# Variants of a nanobody against Syd

The starting design is a 121-residue nanobody that meets Syd, from Idiomarina loihiensis, with all three CDRs. CDR1 and CDR2 lie against a helical surface, while CDR3 also reaches the neighbouring strands and loops. All structures and outcomes here are computed rather than measured, and real binding may differ.

Target sequence: MKTLEESIDALMTRYKENVPVRYTEYVEEWNSPIYGTVIDENTVEWTPCRQPEALNFDDLESALEMSFHQSIKTLFGRWYAGDLALDYQGHTISLLQTQSAEDGERLLENITGHILMKRRLKQPETVFIGLGSEDDGLLVTIDNQSGAVGLEWVGKEQHDVLSDSLAAWLDNCQPQVETDKNS

Starting nanobody: EVQLVESGGGLVQAGGSLRLFCAASGFTVSMNYMAWLRQAPGKRREWVALIFDTGRTDYADSVKDRFTISRDNAKNTVSLQMNSLKPEDTAIYFCAAKTIYHWHKWEYDYWGQGTQVTVSS

The two are predicted to dock like this:
Amino acid sequence: MKTLEESIDALMTRYKENVPVRYTEYVEEWNSPIYGTVIDENTVEWTPCRQPEALNFDDLESALEMSFHQSIKTLFGRWYAGDLALDYQGHTISLLQTQSAEDGERLLENITGHILMKRRLKQPETVFIGLGSEDDGLLVTIDNQSGAVGLEWVGKEQHDVLSDSLAAWLDNCQPQVETDKNS
Amino acid sequence: EVQLVESGGGLVQAGGSLRLFCAASGFTVSMNYMAWLRQAPGKRREWVALIFDTGRTDYADSVKDRFTISRDNAKNTVSLQMNSLKPEDTAIYFCAAKTIYHWHKWEYDYWGQGTQVTVSS
Repeated sequence: MKTLEESIDALMTRYKENVPVRYTEYVEEWNSPIYGTVIDENTVEWTPCRQPEALNFDDLESALEMSFHQSIKTLFGRWYAGDLALDYQGHTISLLQTQSAEDGERLLENITGHILMKRRLKQPETVFIGLGSEDDGLLVTIDNQSGAVGLEWVGKEQHDVLSDSLAAWLDNCQPQVETDKNS
Repeated sequence: EVQLVESGGGLVQAGGSLRLFCAASGFTVSMNYMAWLRQAPGKRREWVALIFDTGRTDYADSVKDRFTISRDNAKNTVSLQMNSLKPEDTAIYFCAAKTIYHWHKWEYDYWGQGTQVTVSS
């Protein structure tokens, strides 16, 4: 059986092979471990690297009085990377990643905001893992109870379940073929 | 449609105080980073203050301890209290917003039109 870790690593390998030069926003103060060659004042090449210590959800779990589904913790605790531009069944998706330990702490703050919104609206708790690249209001989320990957609009419940598990969903994602930056 | 509308700008003497307001429509301020930025004549736009979705705040060094950003979720507004104003604070002040889902991007998603603050010596 392929583990979630194996599915994440396989996706990362496919991404590097199909997107051999990867760009992200350059912010010198961030000093991210993924940064490579600086292209200009706003753009840097990046390469994924393993987190030396996985992002720790313990304090957040204690503060929110909840347990996060293991797939969420594994996804955000495995790699430092830029966002991955993916295709899933014709949908363009940005799979969200953290670029540093400091970036991971900002992610945890934003997960807090999302969970508190779900509680206020009395909706099932989900955690965002991706964005529709054409509409910032469309999220790819994991249902915290079931581990199901689905689509939801900000402030709404999942309206379309894409997969029963993150591993299975990732195995069916492909790197998006990018057009030339200067086309 | 998302709109941010700033108000409360004007002319004030050095050492004085002024309070700016930003009214948001088309989204909820508590699901966004909300920020104030400013642009003095002939200068680049610079960050002033930020309030996170969680309520945590952060400030530029030049305004720290003089300016206070706050949020009123019931009115869907953000405000900037500016105390001990200096001529160097003269600028157009902009309200800006970024969704919490863009936490690792530098650019803000939405901008107001700005309100003028002029501090006379």

Numbering runs sequentially along each chain. In the binder's CDR3, Y101 and W103 share Syd's F128, and H104 hydrogen-bonds to Syd's D83. Binder Y33 and the I100 backbone hydrogen-bond to Syd's N110, while binder R56 forms a salt bridge with Syd's E109. Each mutant is made from, and compared with, the best design so far, called the template.

## M to W at position 31

The predicted effect of M to W at position 31 is an improvement. This CDR1 methionine rests against Syd's M117. Tryptophan keeps that contact and extends to Syd's V154 and G155, so the broader ring probably helps by covering more surface. Elsewhere, the backbone of binder W103 gains a hydrogen bond to Syd's R106, and binder T54 leaves Syd's E109. This mutant becomes the template.

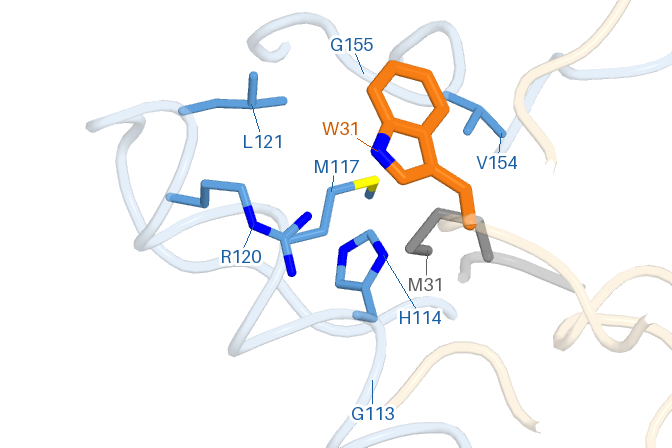
M to W at position 31, with the old side chain gray, the new one orange, and Syd residues including M117, V154 and G155 blue. Dashes in these pictures mark polar contacts in a single prediction; some don't hold up in repeat predictions, and the text doesn't count them.

## Y to M at position 101

For Y to M at position 101, the computed call is far worse. The tyrosine hydrogen-bonds to Syd's H114 and nestles among its F128, L131, L139 and V154. Methionine is hydrophobic but has neither ring nor hydroxyl, which may be the trouble. The mutant cannot be placed reliably, so there are no new contacts to interpret, and tyrosine stays.

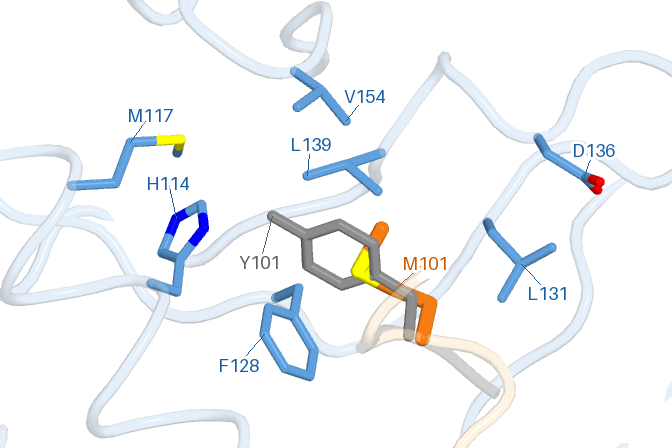
Y to M at position 101, beside Syd's H114, F128, L139 and V154.

## Y to I at position 101

As a result of Y to I at position 101, predicted affinity falls sharply. Again no trustworthy binding geometry emerges. A short, branched side chain presumably cannot fill the tyrosine's space, and it offers Syd's H114 no hydrogen bond. The template is unchanged.

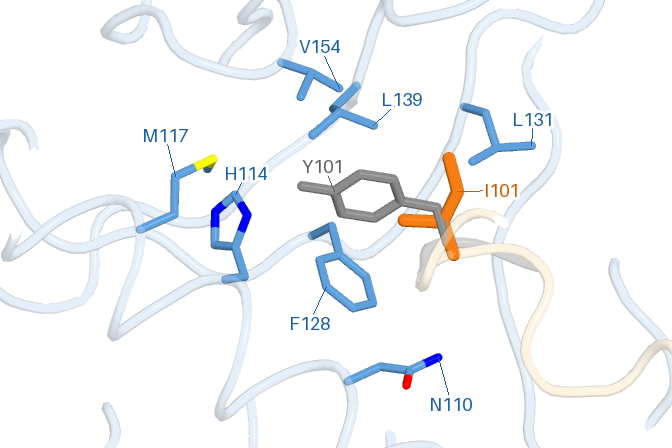
Y to I at position 101, with Syd's H114, F128, L131 and L139.

## D to N at position 53

D to N at position 53 is about binding-neutral in the prediction. This CDR2 aspartate only grazes Syd's G113, and asparagine brushes both G113 and H114. Binder F52 gains contact with Syd's E109, while binder W103 loses hydrogen bonds to Syd's D103 and R106. Removing the charge at the same size seems to buy little, and the swap is dropped.

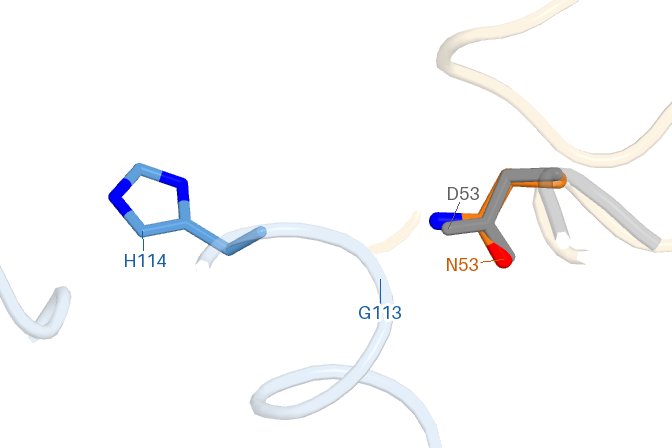
D to N at position 53, near Syd's G113 and H114.

## D to S at position 53

Against Syd, D to S at position 53 is an expected improvement. Serine makes as little contact with Syd's G113 as aspartate does, but its binder neighbours engage: F52 leans on Syd's E109, and T54 hydrogen-bonds to that glutamate and touches Syd's T112. Since asparagine gives no gain, the likelier cause is smaller size, letting CDR2 settle against the helix. Serine joins W31 in the template.

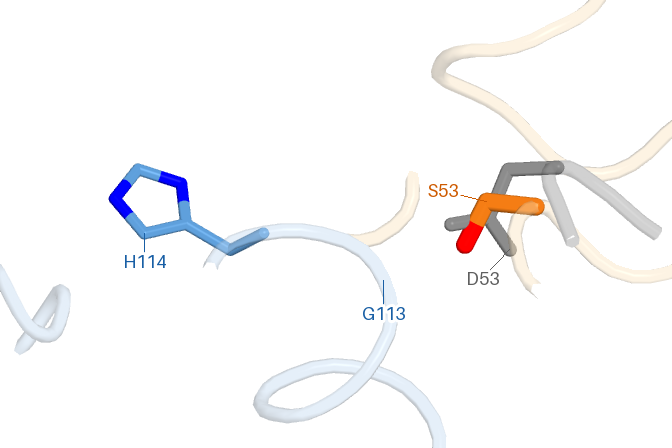
D to S at position 53, near Syd's G113 and H114.

## W to S at position 31

The modelled call on W to S at position 31 is no real difference. Tryptophan now covers Syd's M117, L121, V154 and G155, whereas serine hardly reaches M117 and V154. Binder S30, however, picks up a hydrogen bond to Syd's R120, and binder T54 presses against Syd's E109. These gains may offset the lost packing. The template keeps tryptophan.

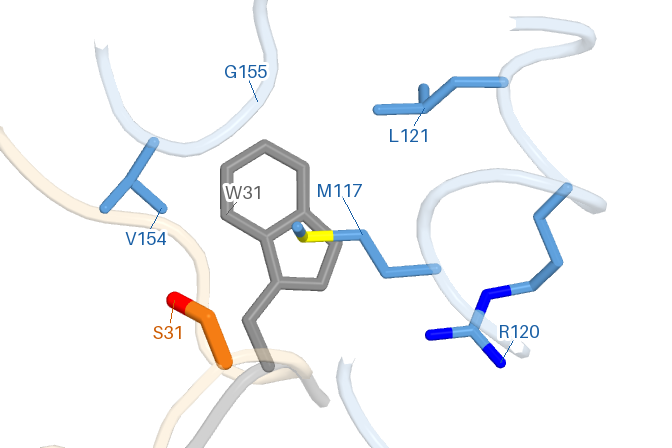
W to S at position 31, with Syd's M117, R120, L121 and V154.

## Y to I at position 101, alongside S53

With Y to I at position 101 made in the serine-bearing template, expected affinity again drops steeply. The tyrosine's hydrogen bond and hydrophobic contacts give way to a complex too uncertain to read. The altered CDR2 apparently cannot compensate, and the swap is discarded.

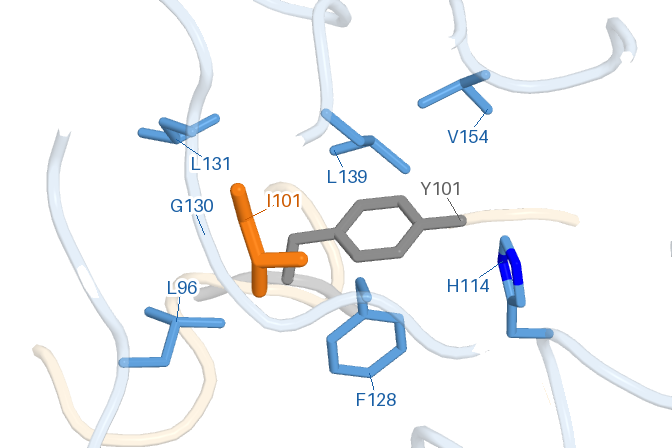
Y to I at position 101, among Syd's H114, F128, L131 and V154.

## W to I at position 31

W to I at position 31 is a large loss for predicted binding. Isoleucine keeps no consistent hold on Syd's M117 or anything else, and the interface rearranges. Binder F27 and V29 take over Syd's V154 and M117, respectively, and binder N32 replaces Y33 in hydrogen-bonding to Syd's N110. Lost bulk alone cannot explain this, because serine is tolerated. Branching next to the backbone may disturb CDR1, though the contacts do not establish that. The template stands.

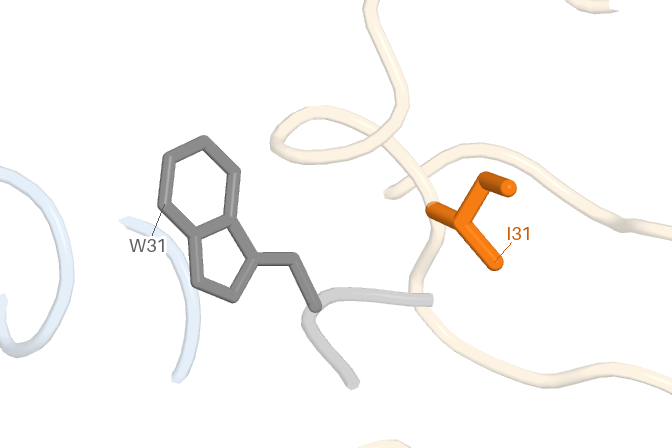
W to I at position 31, with the old binder overlaid on the new pose and no Syd residue near enough to draw.

## W to D at position 31

On this target, W to D at position 31 is a computed improvement. Aspartate gives up the ring's contacts with Syd's L121, V154 and G155, but still meets M117 and adds a salt bridge to Syd's R120. That charge pairing plausibly outweighs broad packing. In CDR3, binder H104 gains a hydrogen bond to the backbone of Syd's Q97, while binder W106 releases Syd's V27 and W30. The template now carries D31 and S53.

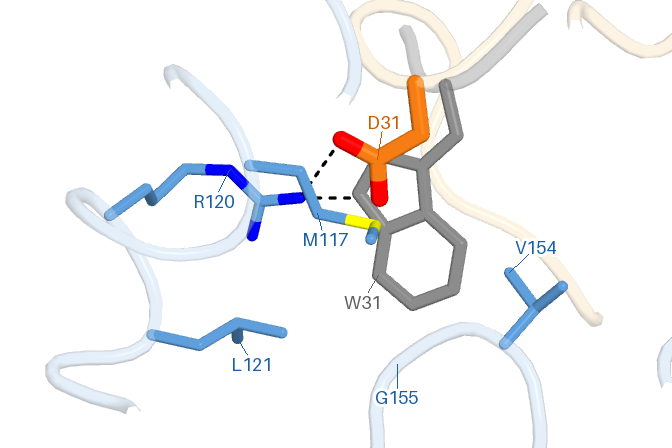
W to D at position 31, with Syd's M117, R120, L121 and V154.

## W to V at position 103

For W to V at position 103, the prediction is worse binding. The binder's tryptophan lies against Syd's L96, R106, L107 and F128 and hydrogen-bonds to Syd's D103. Valine retains only R106 and L107, apparently lacking the reach for the rest, and its side chain cannot donate a hydrogen bond. Binder W106 regains contacts with Syd's E25 and V27, but these seem insufficient, and tryptophan stays.

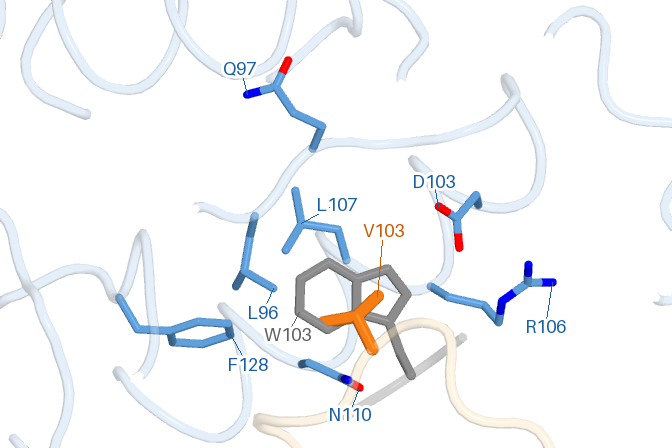
W to V at position 103, with Syd's L96, D103, R106, L107 and F128.

## H to R at position 104

After H to R at position 104, modelled affinity roughly holds. The histidine hydrogen-bonds to Syd's D83, D103 and Q97 backbone. Arginine keeps the backbone bond, forms salt bridges with both aspartates, and lies along Syd's W30 and Q99. The added contacts bring no clear gain, perhaps because ordering and desolvating a long, charged side chain has a cost. Histidine is retained.

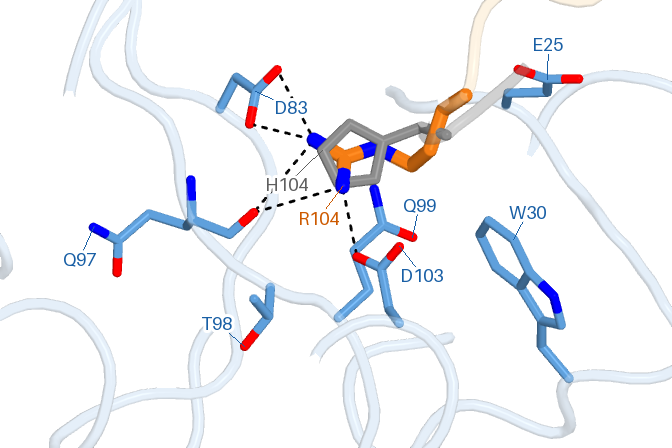
H to R at position 104, with Syd's W30, D83, Q97, Q99 and D103.

## H to V at position 104

H to V at position 104 is predicted to impair binding. Valine makes none of the histidine's hydrogen bonds and merely skims Syd's E25. Next door, binder W103 leaves Syd's L96, D103 and L107 and meets W30, suggesting that polar contacts at 104 help position it. The swap is not kept.

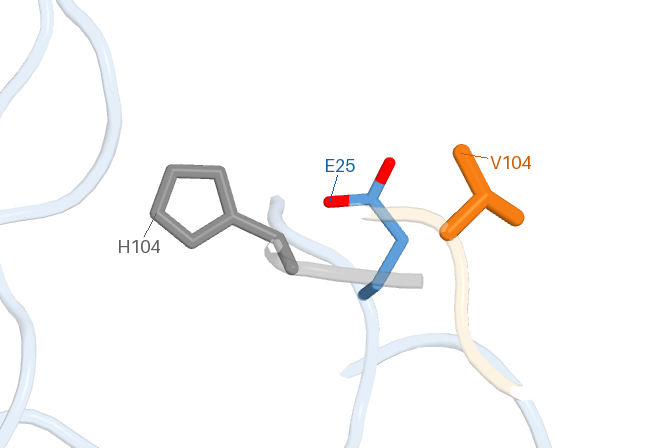
H to V at position 104, near Syd's E25, with the old binder overlaid on the new pose.

## H to A at position 104

The computed verdict on H to A at position 104 is also worse. Alanine likewise trades the hydrogen bonds for a glancing touch on Syd's E25, and binder W103 shifts to Syd's E25, V27 and W30. Because alanine is small and unbranched, missing polarity explains both mutants better than crowding does. The template is unchanged.

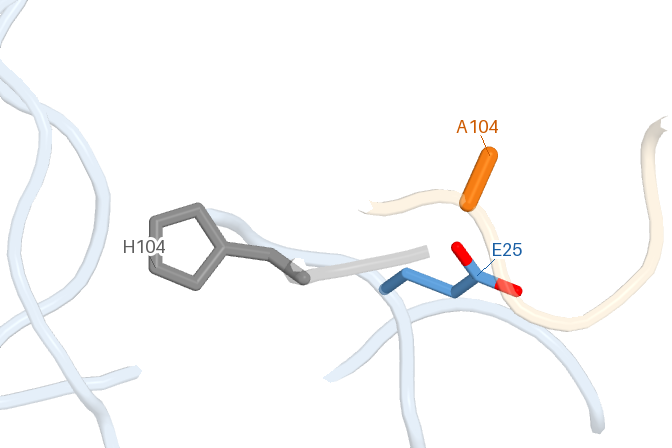
H to A at position 104, near Syd's E25, with the old binder superposed on the new pose.

## H to K at position 104

H to K at position 104 leaves expected affinity about level. Lysine turns the hydrogen bond with Syd's D83 into a salt bridge, keeps the bond to its Q97 backbone, and rests against its D103. Like arginine, it seems to supply the donor this acidic site needs without improving on histidine, which stays.

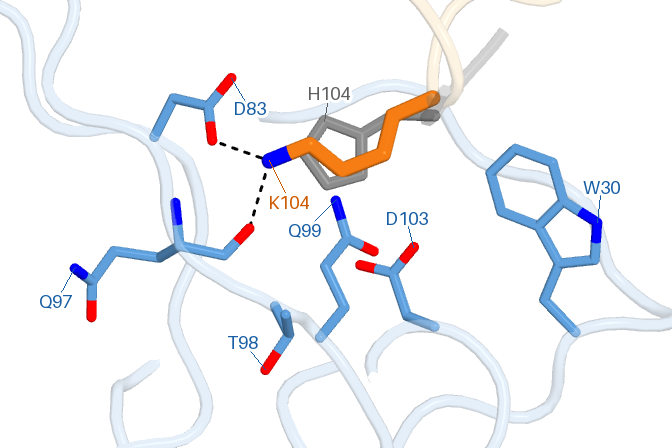
H to K at position 104, with Syd's D83, Q97 and D103.

## The resulting design and what Syd wants

The best design combines M to D at position 31 with D to S at position 53. It is predicted to bind far better than the start, with moderate confidence in the modelled interface.

Final nanobody: EVQLVESGGGLVQAGGSLRLFCAASGFTVSDNYMAWLRQAPGKRREWVALIFSTGRTDYADSVKDRFTISRDNAKNTVSLQMNSLKPEDTAIYFCAAKTIYHWHKWEYDYWGQGTQVTVSS

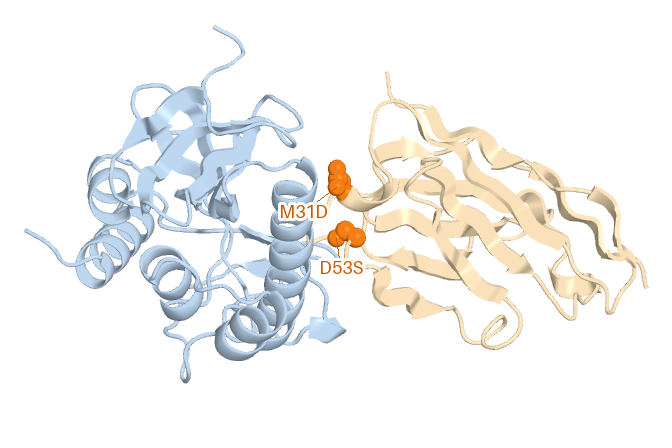
The whole final complex, with Syd pale blue, the nanobody pale orange, and its changed side chains, D31 and S53, as orange spheres.

The predictions favor a binder anchored by CDR3: tyrosine at 101 against Syd's H114 and the hydrophobic strand residues, tryptophan at 103 reaching Syd's L96 and F128, and a hydrogen-bond donor at 104 facing Syd's aspartates. Histidine, arginine and lysine serve about equally there.

Along the helix, they favor aspartate at binder position 31, paired with Syd's R120, and a small serine at 53, with its CDR2 neighbours gathered around Syd's E109. They argue against aliphatic replacements at 101 or 103, small nonpolar residues at 104, and isoleucine at 31.